Minibinder variants against an archaeal CBS domain-containing protein

Target, a CBS domain-containing protein from Archaea: MRVKELMSADIVTVPSGATMKGAAGQMLHNGVGSVIVMNDGTPAGIITEMDALRVGYGTNRPFENVPVWKVMSRPLVTIEPSKTIQTAIGRMEKQGVKKLPVVSGFDLVGMLTMSDIVRNHGELLTEARNLESGHGSRDPDEWRGNDD

Starting binder, 73 residues: SRLERLFAAAEREPNSEEVWLALLRALGDEGAIDEAGRQFQRVLENDARFFFHLMGLPQVWPLFDRVKERQRQ

Predicted structure:
Amino acid sequence: MRVKELMSADIVTVPSGATMKGAAGQMLHNGVGSVIVMNDGTPAGIITEMDALRVGYGTNRPFENVPVWKVMSRPLVTIEPSKTIQTAIGRMEKQGVKKLPVVSGFDLVGMLTMSDIVRNHGELLTEARNLESGHGSRDPDEWRGNDD
Amino acid sequence: SRLERLFAAAEREPNSEEVWLALLRALGDEGAIDEAGRQFQRVLENDARFFFHLMGLPQVWPLFDRVKERQRQ
């Protein structure tokens, strides 16, 4: 199973000139936990709900005065649409992220989340059960935030 | 020339932010937009994580915007 088969094409974004008020507004209005910061069609970074909490807790500044480029996670951890879901899971675990923007060349083409993988886990669960007889894979810490 | 030295430096240190910022600035100053596009593609093919590190730097955006505009033409 490939990333392009599970990825969402509906990607919530903000422009690179936006503030955290714009980013938080997009998350709230679209019911999503993260937004992609875009520079002219190319992804530049990602902002999460945890990032918004850090700004609100760690600064004495209203969100409208905090530019997204000062907050967004860098480098952006991405995956290609032709990669396998197994590769995507490994990359999420290794980098401590729950979501991967899917990029083809310079262009954002989708978003893959651990939730998307879990919803389609029937075949993955069967494979995990087969591996348990030897050394089953462990559940990743899929809910750990990216603090770095 | 300056560009020749910067290309050589980028070859020696292919993931150095300082070297790439200097090279990309020089390409923009000389109006070498097609070459800048080739260099962005080369960085992406070599190390996508480093490419997106550069894309997160606002000083890169004006040159990258010119590259994207040139590619639309």
């Amino acid at each position: 199973m490939r990333v392009k088969e599970l990825m969402s094409a509906d990607i919530v974004t903000v422009p690179s000139g936006a503030t955290m008020k714009g980013a938080a507004g997009q998350m709230l209005h679209n019911g999503v936990g993260s937004v992609i910061v875009m520079n002219d069609g190319t992804p530049a970074g990602i902002i999460t709900e945890m990032d918004a909490l850090r700004v609100g807790y760690g600064t004495n500044r209203p969100f409208e005065n905090v530019p997204v480029w000062k907050v967004m996670s860098r480098p952006l951890v991405t995956i290609e649409p032709s990669k396998t879901i197994q590769t995507a899971i490994g990359r999420m675990e290794k980098q401590g992220v729950k979501k991967l923007p899917v990029v083809s060349g310079f262009d954002l083409v989708g978003m893959l989340t651990m939730s998307d993988i879990v919803r389609n886990h029937g075949e993955l669960l069967t494979e995990a059960r087969n591996l348990e007889s030897g050394h089953g894979s462990r559940d990743p810490d899929e809910w750990r935030g990216n603090d770095d | 020339s300056r560009l020749e030295r910067l290309f050589a430096a980028a070859e020696r240190e292919p993931n150095s932010e300082e070297v790439w910022l200097a090279l990309l600035r020089a390409l923009g100053d000389e109006g070498a937009i097609d070459e800048a596009g080739r260099q962005f593609q080369r960085v992406l093919e070599n190390d996508a994580r480093f490419f997106f590190h550069l894309m997160g730097l606002p000083q890169v955006w004006p040159l990258f915007d010119r590259v994207k505009e040139r590619q639309r033409q």

The site lay mostly on strands and loops of the target and was met by binder helices 3 to 5. Binder F40, L44, F51 and F64 gathered around target F106, while binder F52 lay against target P43, L76, T78 and V103. Binder M55 rested on target T42, and binder P58 and W61 met target W69. The polar side chains of helix 5 faced target N39, D40, T42 and D107.

All structures and binding effects here were computed, not measured, and may be mistaken. Each variant was made from the best design so far, called the baseline, and compared with it.

Variant 1. When the binder was changed from K to R at position 68, it was predicted to bind more strongly, and this became the baseline. In helix 5, the lysine had formed a hydrogen bond to target T42 and a salt bridge with target D107. Arginine gave up the hydrogen bond, kept the bridge and lay against target D40 and F106. Its broad, flat guanidinium group probably suited this mix of acidic and aromatic neighbours.

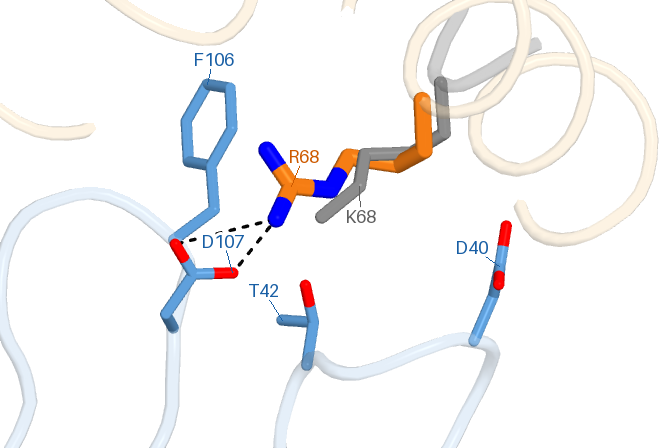
K to R at position 68, with the old side chain in gray, the new one in orange and target D40, T42, F106 and D107 in blue. The close-ups each come from a single predicted structure, whose polar contacts are dashed; the discussion ignores those that don't recur across predictions.

Variant 2. Carrying F to H at position 64, the binder was predicted to bind worse than the baseline. The phenylalanine, in helix 5, had rested on target T42 and F106. Histidine made hydrogen bonds to target N39 and T42 but left F106. Elsewhere, binder W61 reached target M72, and binder R49 lost a hydrogen bond to target Q95. In this background, the new contacts apparently did not repay the losses.

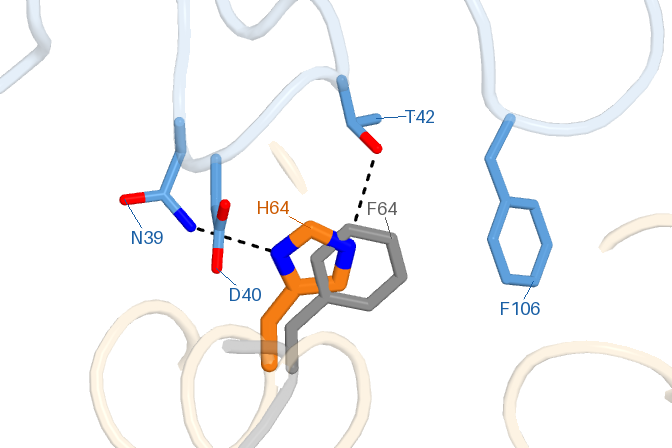
F to H at position 64, with target N39, D40, T42 and F106.

Variant 3. The computed effect of D to M at position 65 was flat for binding, and the baseline stayed. The aspartate, in helix 5, had formed a hydrogen bond to target N39 while sitting near the like charge of target D40. Methionine simply leaned on N39. Relief from repulsion and loss of the hydrogen bond may have cancelled out.

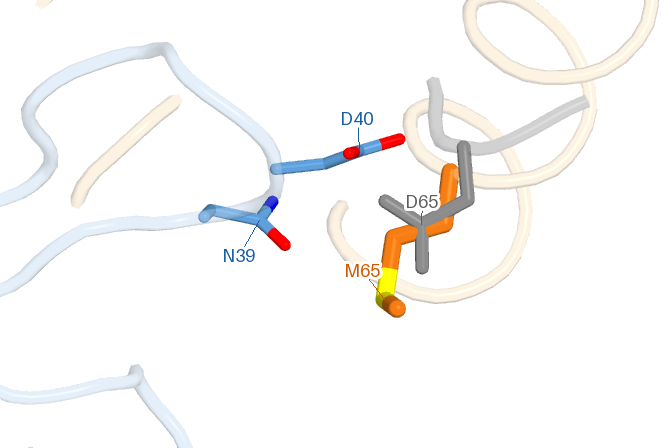
D to M at position 65, with target N39 and D40.

Variant 4. Upon changing F to V at position 52, the complex was predicted to form far less readily. From helix 4, the phenylalanine had spanned target P43, L76, T78 and V103. The variant could not be placed reliably on the target, so its contacts were unknown. A short, branched valine probably could not cover this largely nonpolar patch.

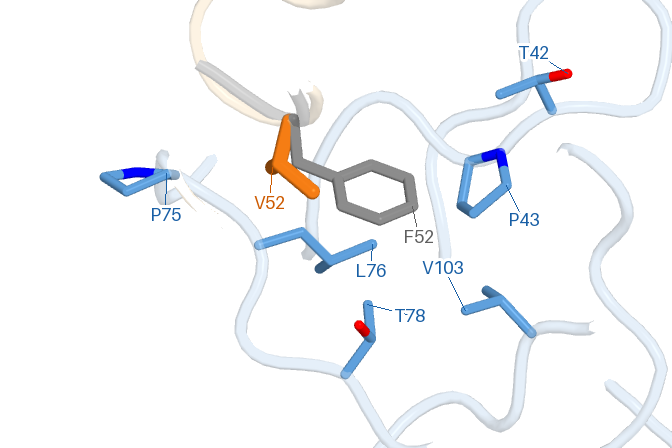
F to V at position 52, laid onto the baseline's pose, with target P43, L76, T78 and V103.

Variant 5. With G to S at position 56 and F to V at position 64, recognition of the target was expected to deteriorate sharply. The glycine, in helix 4, had made a backbone hydrogen bond to target R74, and the phenylalanine had covered target T42 and F106. No dependable arrangement of the complex emerged. Serine may have crowded a close approach, or valine may have left a gap, but the two effects could not be separated.

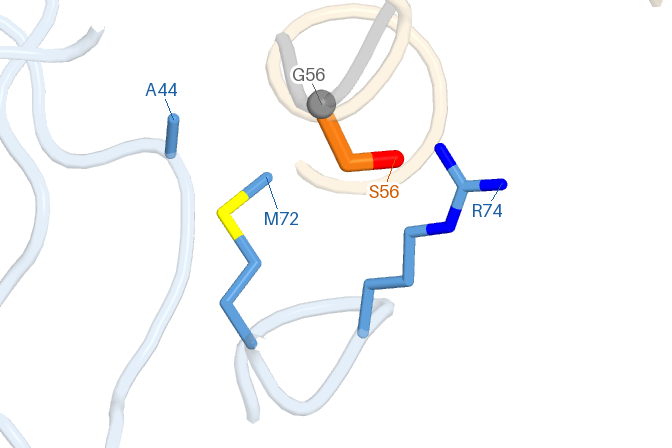
G to S at position 56, with target A44, M72 and R74.

Variant 6. When the binder was changed from L to D at position 44 and from R to L at position 49, it was predicted to bind much less strongly. Binder L44, in helix 3, had lain on target G105 and F106, and binder R49, in helix 4, had formed a hydrogen bond to target Q95. The variant's placement was uncertain. Burying a carboxylate is costly and a leucine side chain cannot form hydrogen bonds, so either change could have contributed.

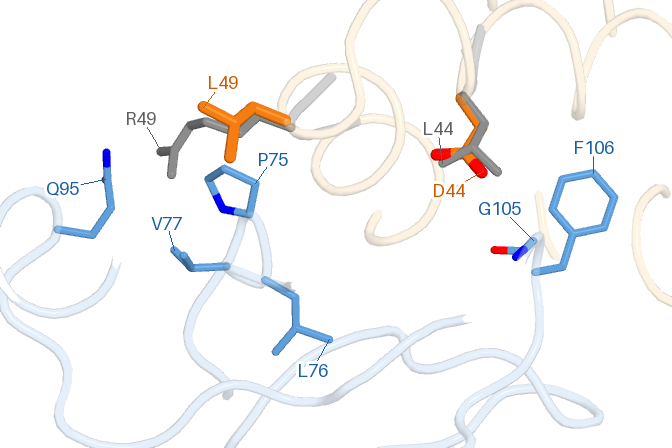
L to D at position 44 and R to L at position 49, laid onto the baseline's pose, with target P75, Q95, G105 and F106.

Variant 7. Carrying G to E at position 37 and L to V at position 57, the binder was predicted to bind worse than the baseline. The glycine, in helix 3, had grazed target F106, whereas glutamate found no lasting partner. In the loop, leucine and valine both only brushed target R74. Binder F52 gained contact with target T42, and binder R68 a hydrogen bond to the backbone of target D40. These contacts did not explain the decline.

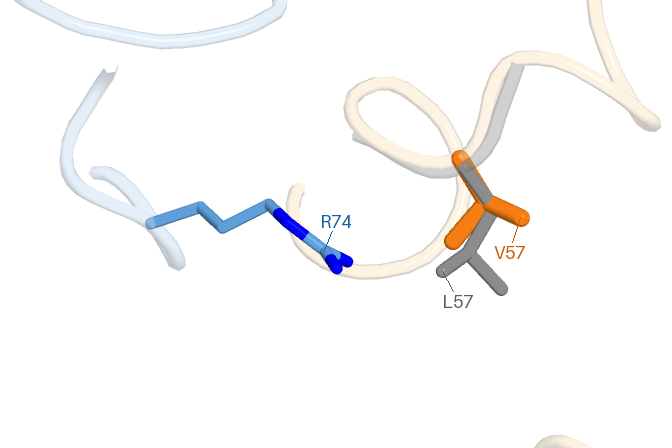
L to V at position 57, with target R74.

Variant 8. The computed effect of P to T at position 58 with R to V at position 72 was strongly negative for binding. Both positions lay in helix 5. Threonine kept the proline's contact with target W69, but binder W61 lost its own contact with that ring. Valine gave up the arginine's salt bridge with target D40. Either loss may have mattered, and neither change was tried alone.

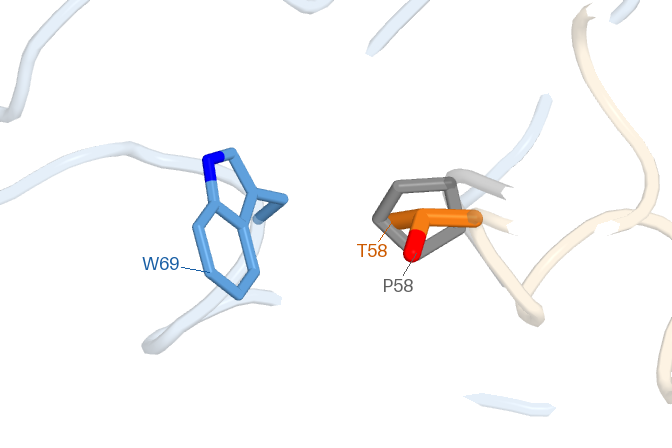
P to T at position 58, with target W69.

Variant 9. Upon changing M to L at position 55, the complex was predicted to form far less readily. The methionine, in helix 4, had rested on target T42, and the variant had no trustworthy binding geometry. Both side chains are nonpolar and similar in size, which suggested that a slender, flexible chain fitted where a branched one did not.

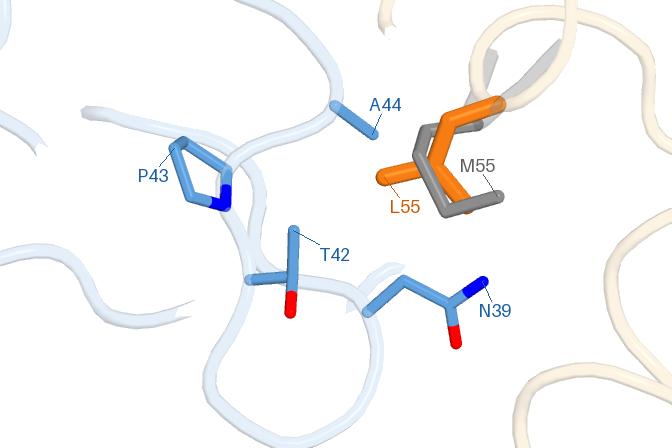
M to L at position 55, with target N39, T42, P43 and A44.

Variant 10. With F to W at position 51, recognition of the target was expected to deteriorate greatly. The phenylalanine, in helix 4, had been part of the cluster around target F106. Where the tryptophan variant would sit remained unresolved. Its larger ring system may have overfilled the space between the target and neighbouring binder side chains.

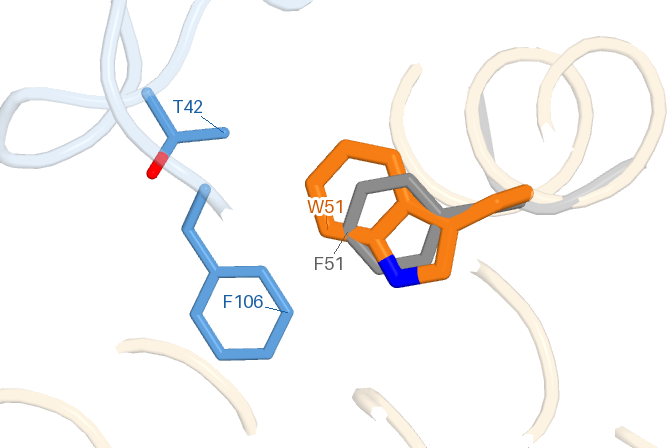
F to W at position 51, with target T42 and F106.

Variant 11. When the binder was changed from L to E at position 44, it was predicted to bind far less strongly. Leucine had covered target G105 and F106, and the variant settled into no reliable position. A glycine and a phenyl ring offer little to repay a charged group for shedding its water, which probably accounted for the loss.

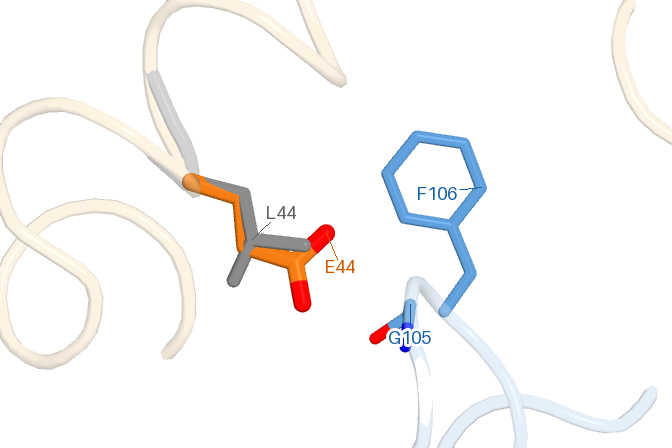
L to E at position 44, laid onto the baseline's pose, with target G105 and F106.

Variant 12. Carrying D to S at position 65 and Q to E at position 71, the binder was predicted to bind better, and both helix 5 changes joined the baseline. Serine lost the hydrogen bond to target N39 and only skimmed N39 and D40, while binder position 71 remained marginal to target F106. Binder W61 gained contact with target M72, and binder R68 a hydrogen bond to the backbone of target D40. Removing a negative charge beside D40 may have helped, but methionine had done that without benefit, so serine's small size or the glutamate may also have mattered.

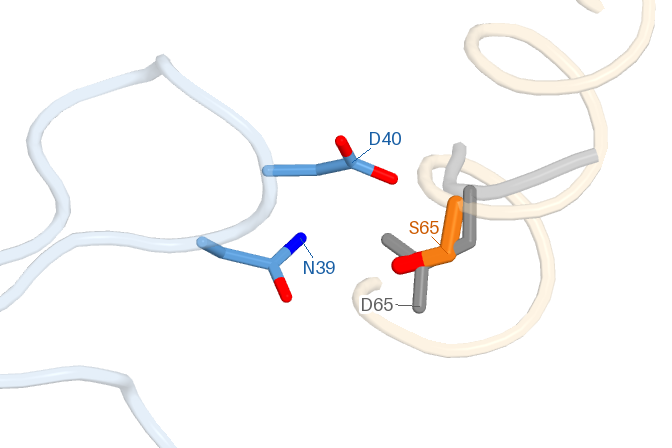
D to S at position 65, with target N39 and D40.

Variant 13. The computed effect of L to F at position 44 was strongly negative for binding. Phenylalanine met target G105 and F106 as leucine had, while binder R68 lost its hydrogen bond to the backbone of target D40. That hardly explained so large a drop. Together with the glutamate result, it suggested that this position depended on leucine's shape as well as its nonpolar character.

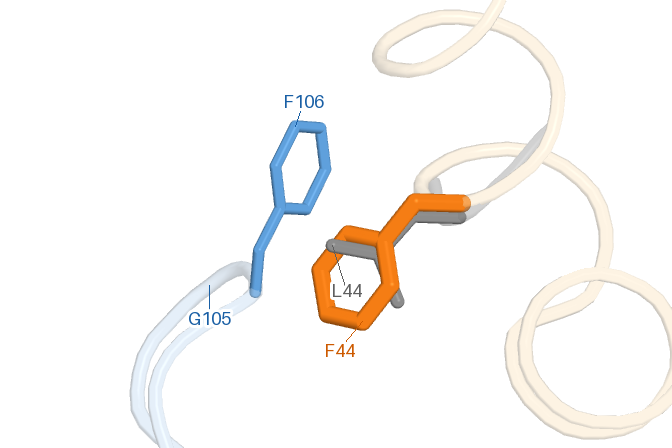
L to F at position 44, with target G105 and F106.

Variant 14. Upon changing R to Y at position 72, the complex was predicted to form less readily. The salt bridge with target D40 disappeared, and tyrosine made no persistent contact. Binder S65 picked up a hydrogen bond to D40, but a neutral hydroxyl was apparently a poor substitute for a positive charge.

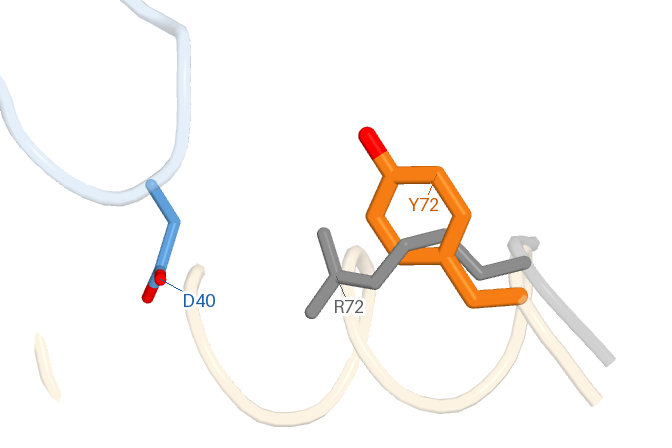
R to Y at position 72, with target D40.

Variant 15. With H to L at position 53, recognition of the target was expected to improve, and the change entered the baseline. The histidine, in helix 4, had touched only target P75. Leucine lay against both R74 and P75 and made a backbone hydrogen bond to R74, while binder G56 lost its own. Binder E17 also gained a salt bridge with target R74, and binder Q41 a contact with target F106. Leucine probably suited the proline ring and the arginine's nonpolar stem.

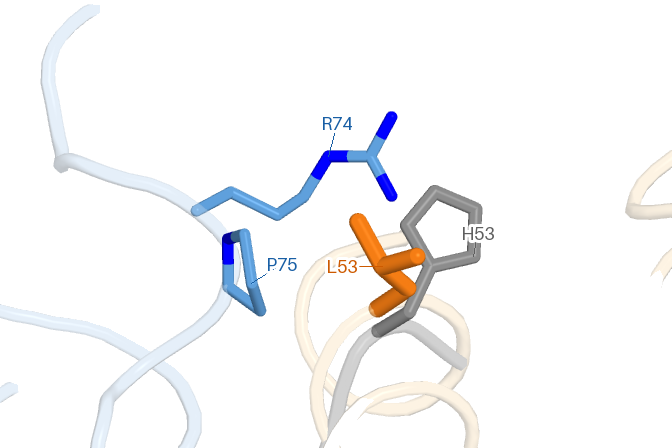
H to L at position 53, with target R74 and P75.

Variant 16. When the new baseline was changed from F to H at position 64, it was predicted to bind about as strongly, and the change was not kept. As in variant 2, histidine traded contact with target F106 for hydrogen bonds to target N39 and T42. This time binder W61 added a backbone hydrogen bond to target N39 and nothing was lost elsewhere, which may have evened the exchange.

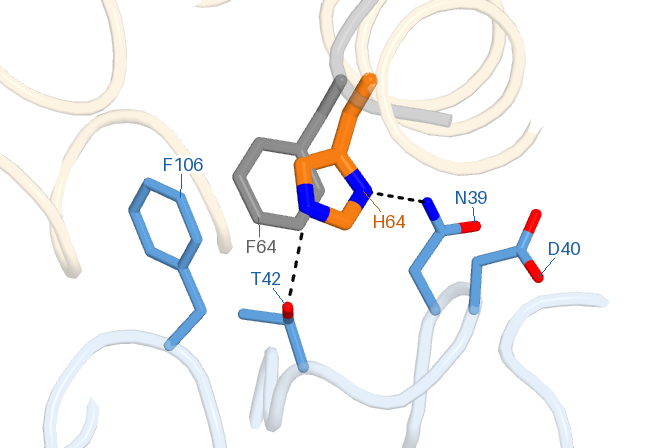
F to H at position 64, with target N39, D40, T42 and F106.

Variant 17. Carrying L to I at position 3 and E to A at position 4, the binder was predicted to bind far worse than the baseline. Neither helix 1 residue had been in regular contact with the target, and the variant could not be positioned with confidence. The contacts offered no explanation, though an effect on the binder's own fold was possible.

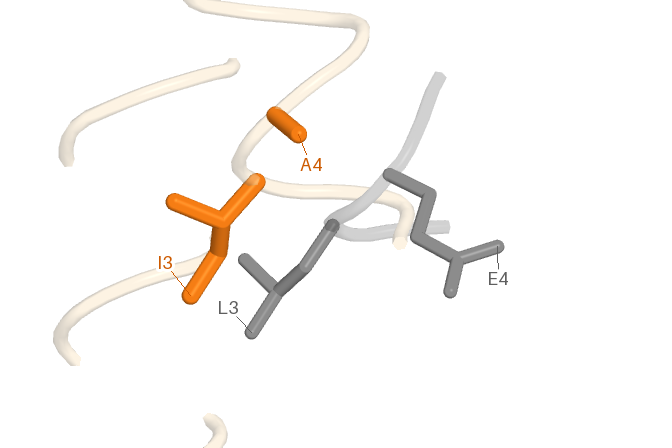
L to I at position 3 and E to A at position 4, laid onto the baseline's pose, with no target residue near enough to draw.

Variant 18. The computed effect of L to V at position 63 with F to H at position 64 was strongly negative for binding. Binder L63 had made no lasting target contact, whereas F64 had met target T42 and F106. The variant's contacts could not be established. Since histidine alone had been neutral on this baseline, the loss pointed to valine or to the combination. Valine is less suited to helices than leucine and may have unsettled helix 5.

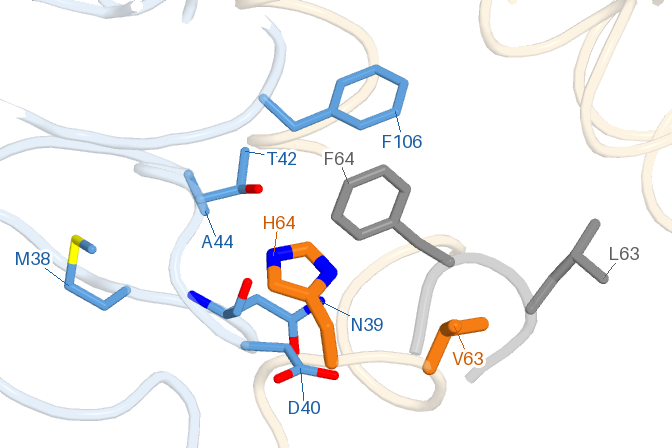
L to V at position 63 and F to H at position 64, laid onto the baseline's pose, with target N39, D40, T42 and F106.

Variant 19. Upon changing F to M at position 52 and L to Y at position 57, the complex was predicted to form less readily. Methionine still reached target P43, L76 and T78 but missed V103. Tyrosine lost the contact that the loop leucine by then had with target R74. Binder E17 and L53 also let go of R74, although binder G56 regained its backbone hydrogen bond there. Thinner coverage of either patch could have been responsible.

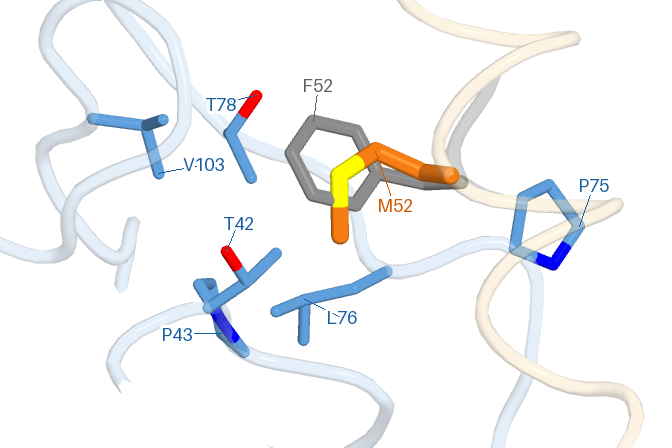
F to M at position 52, with target P43, L76, T78 and V103.

The best design was variant 15, which combined H to L at position 53, D to S at position 65, K to R at position 68 and Q to E at position 71. It was predicted to bind far better than the starting binder, and its interface was modelled with confidence.

Final binder: SRLERLFAAAEREPNSEEVWLALLRALGDEGAIDEAGRQFQRVLENDARFFFLLMGLPQVWPLFSRVRERERQ

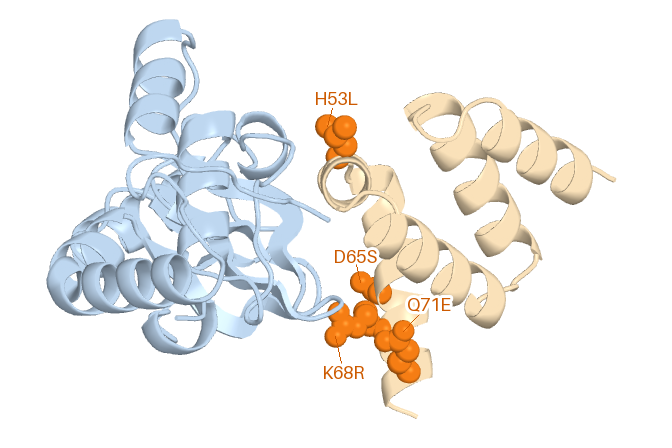
The final complex, with the target in pale blue, the binder in pale orange and the side chains that differ from the start as orange spheres.

The predictions favored a closely fitted nonpolar centre. Binder F40, L44, F51 and F64 surrounded target F106, binder F52 spanned target P43, L76, T78 and V103, binder M55 lay on target T42 and A44, and binder P58 and W61 met target W69. Single changes supported leucine at binder position 44, phenylalanine at 51 and 52, and methionine at 55. Position 64 accepted histidine in only one of the two backgrounds where it was tried alone.

Around that centre, the predictions favored leucine at binder position 53 against target R74 and P75, and arginines at 68 and 72 facing target D107 and D40. Serine at 65 and glutamate at 71 were supported only as a pair. They argued against an acidic residue at 44, bulkier side chains at 44 or 51, a short one at 52, branching at 55 and loss of the positive charge at 72. Even mild changes away from the interface called for caution, since some came with large predicted losses.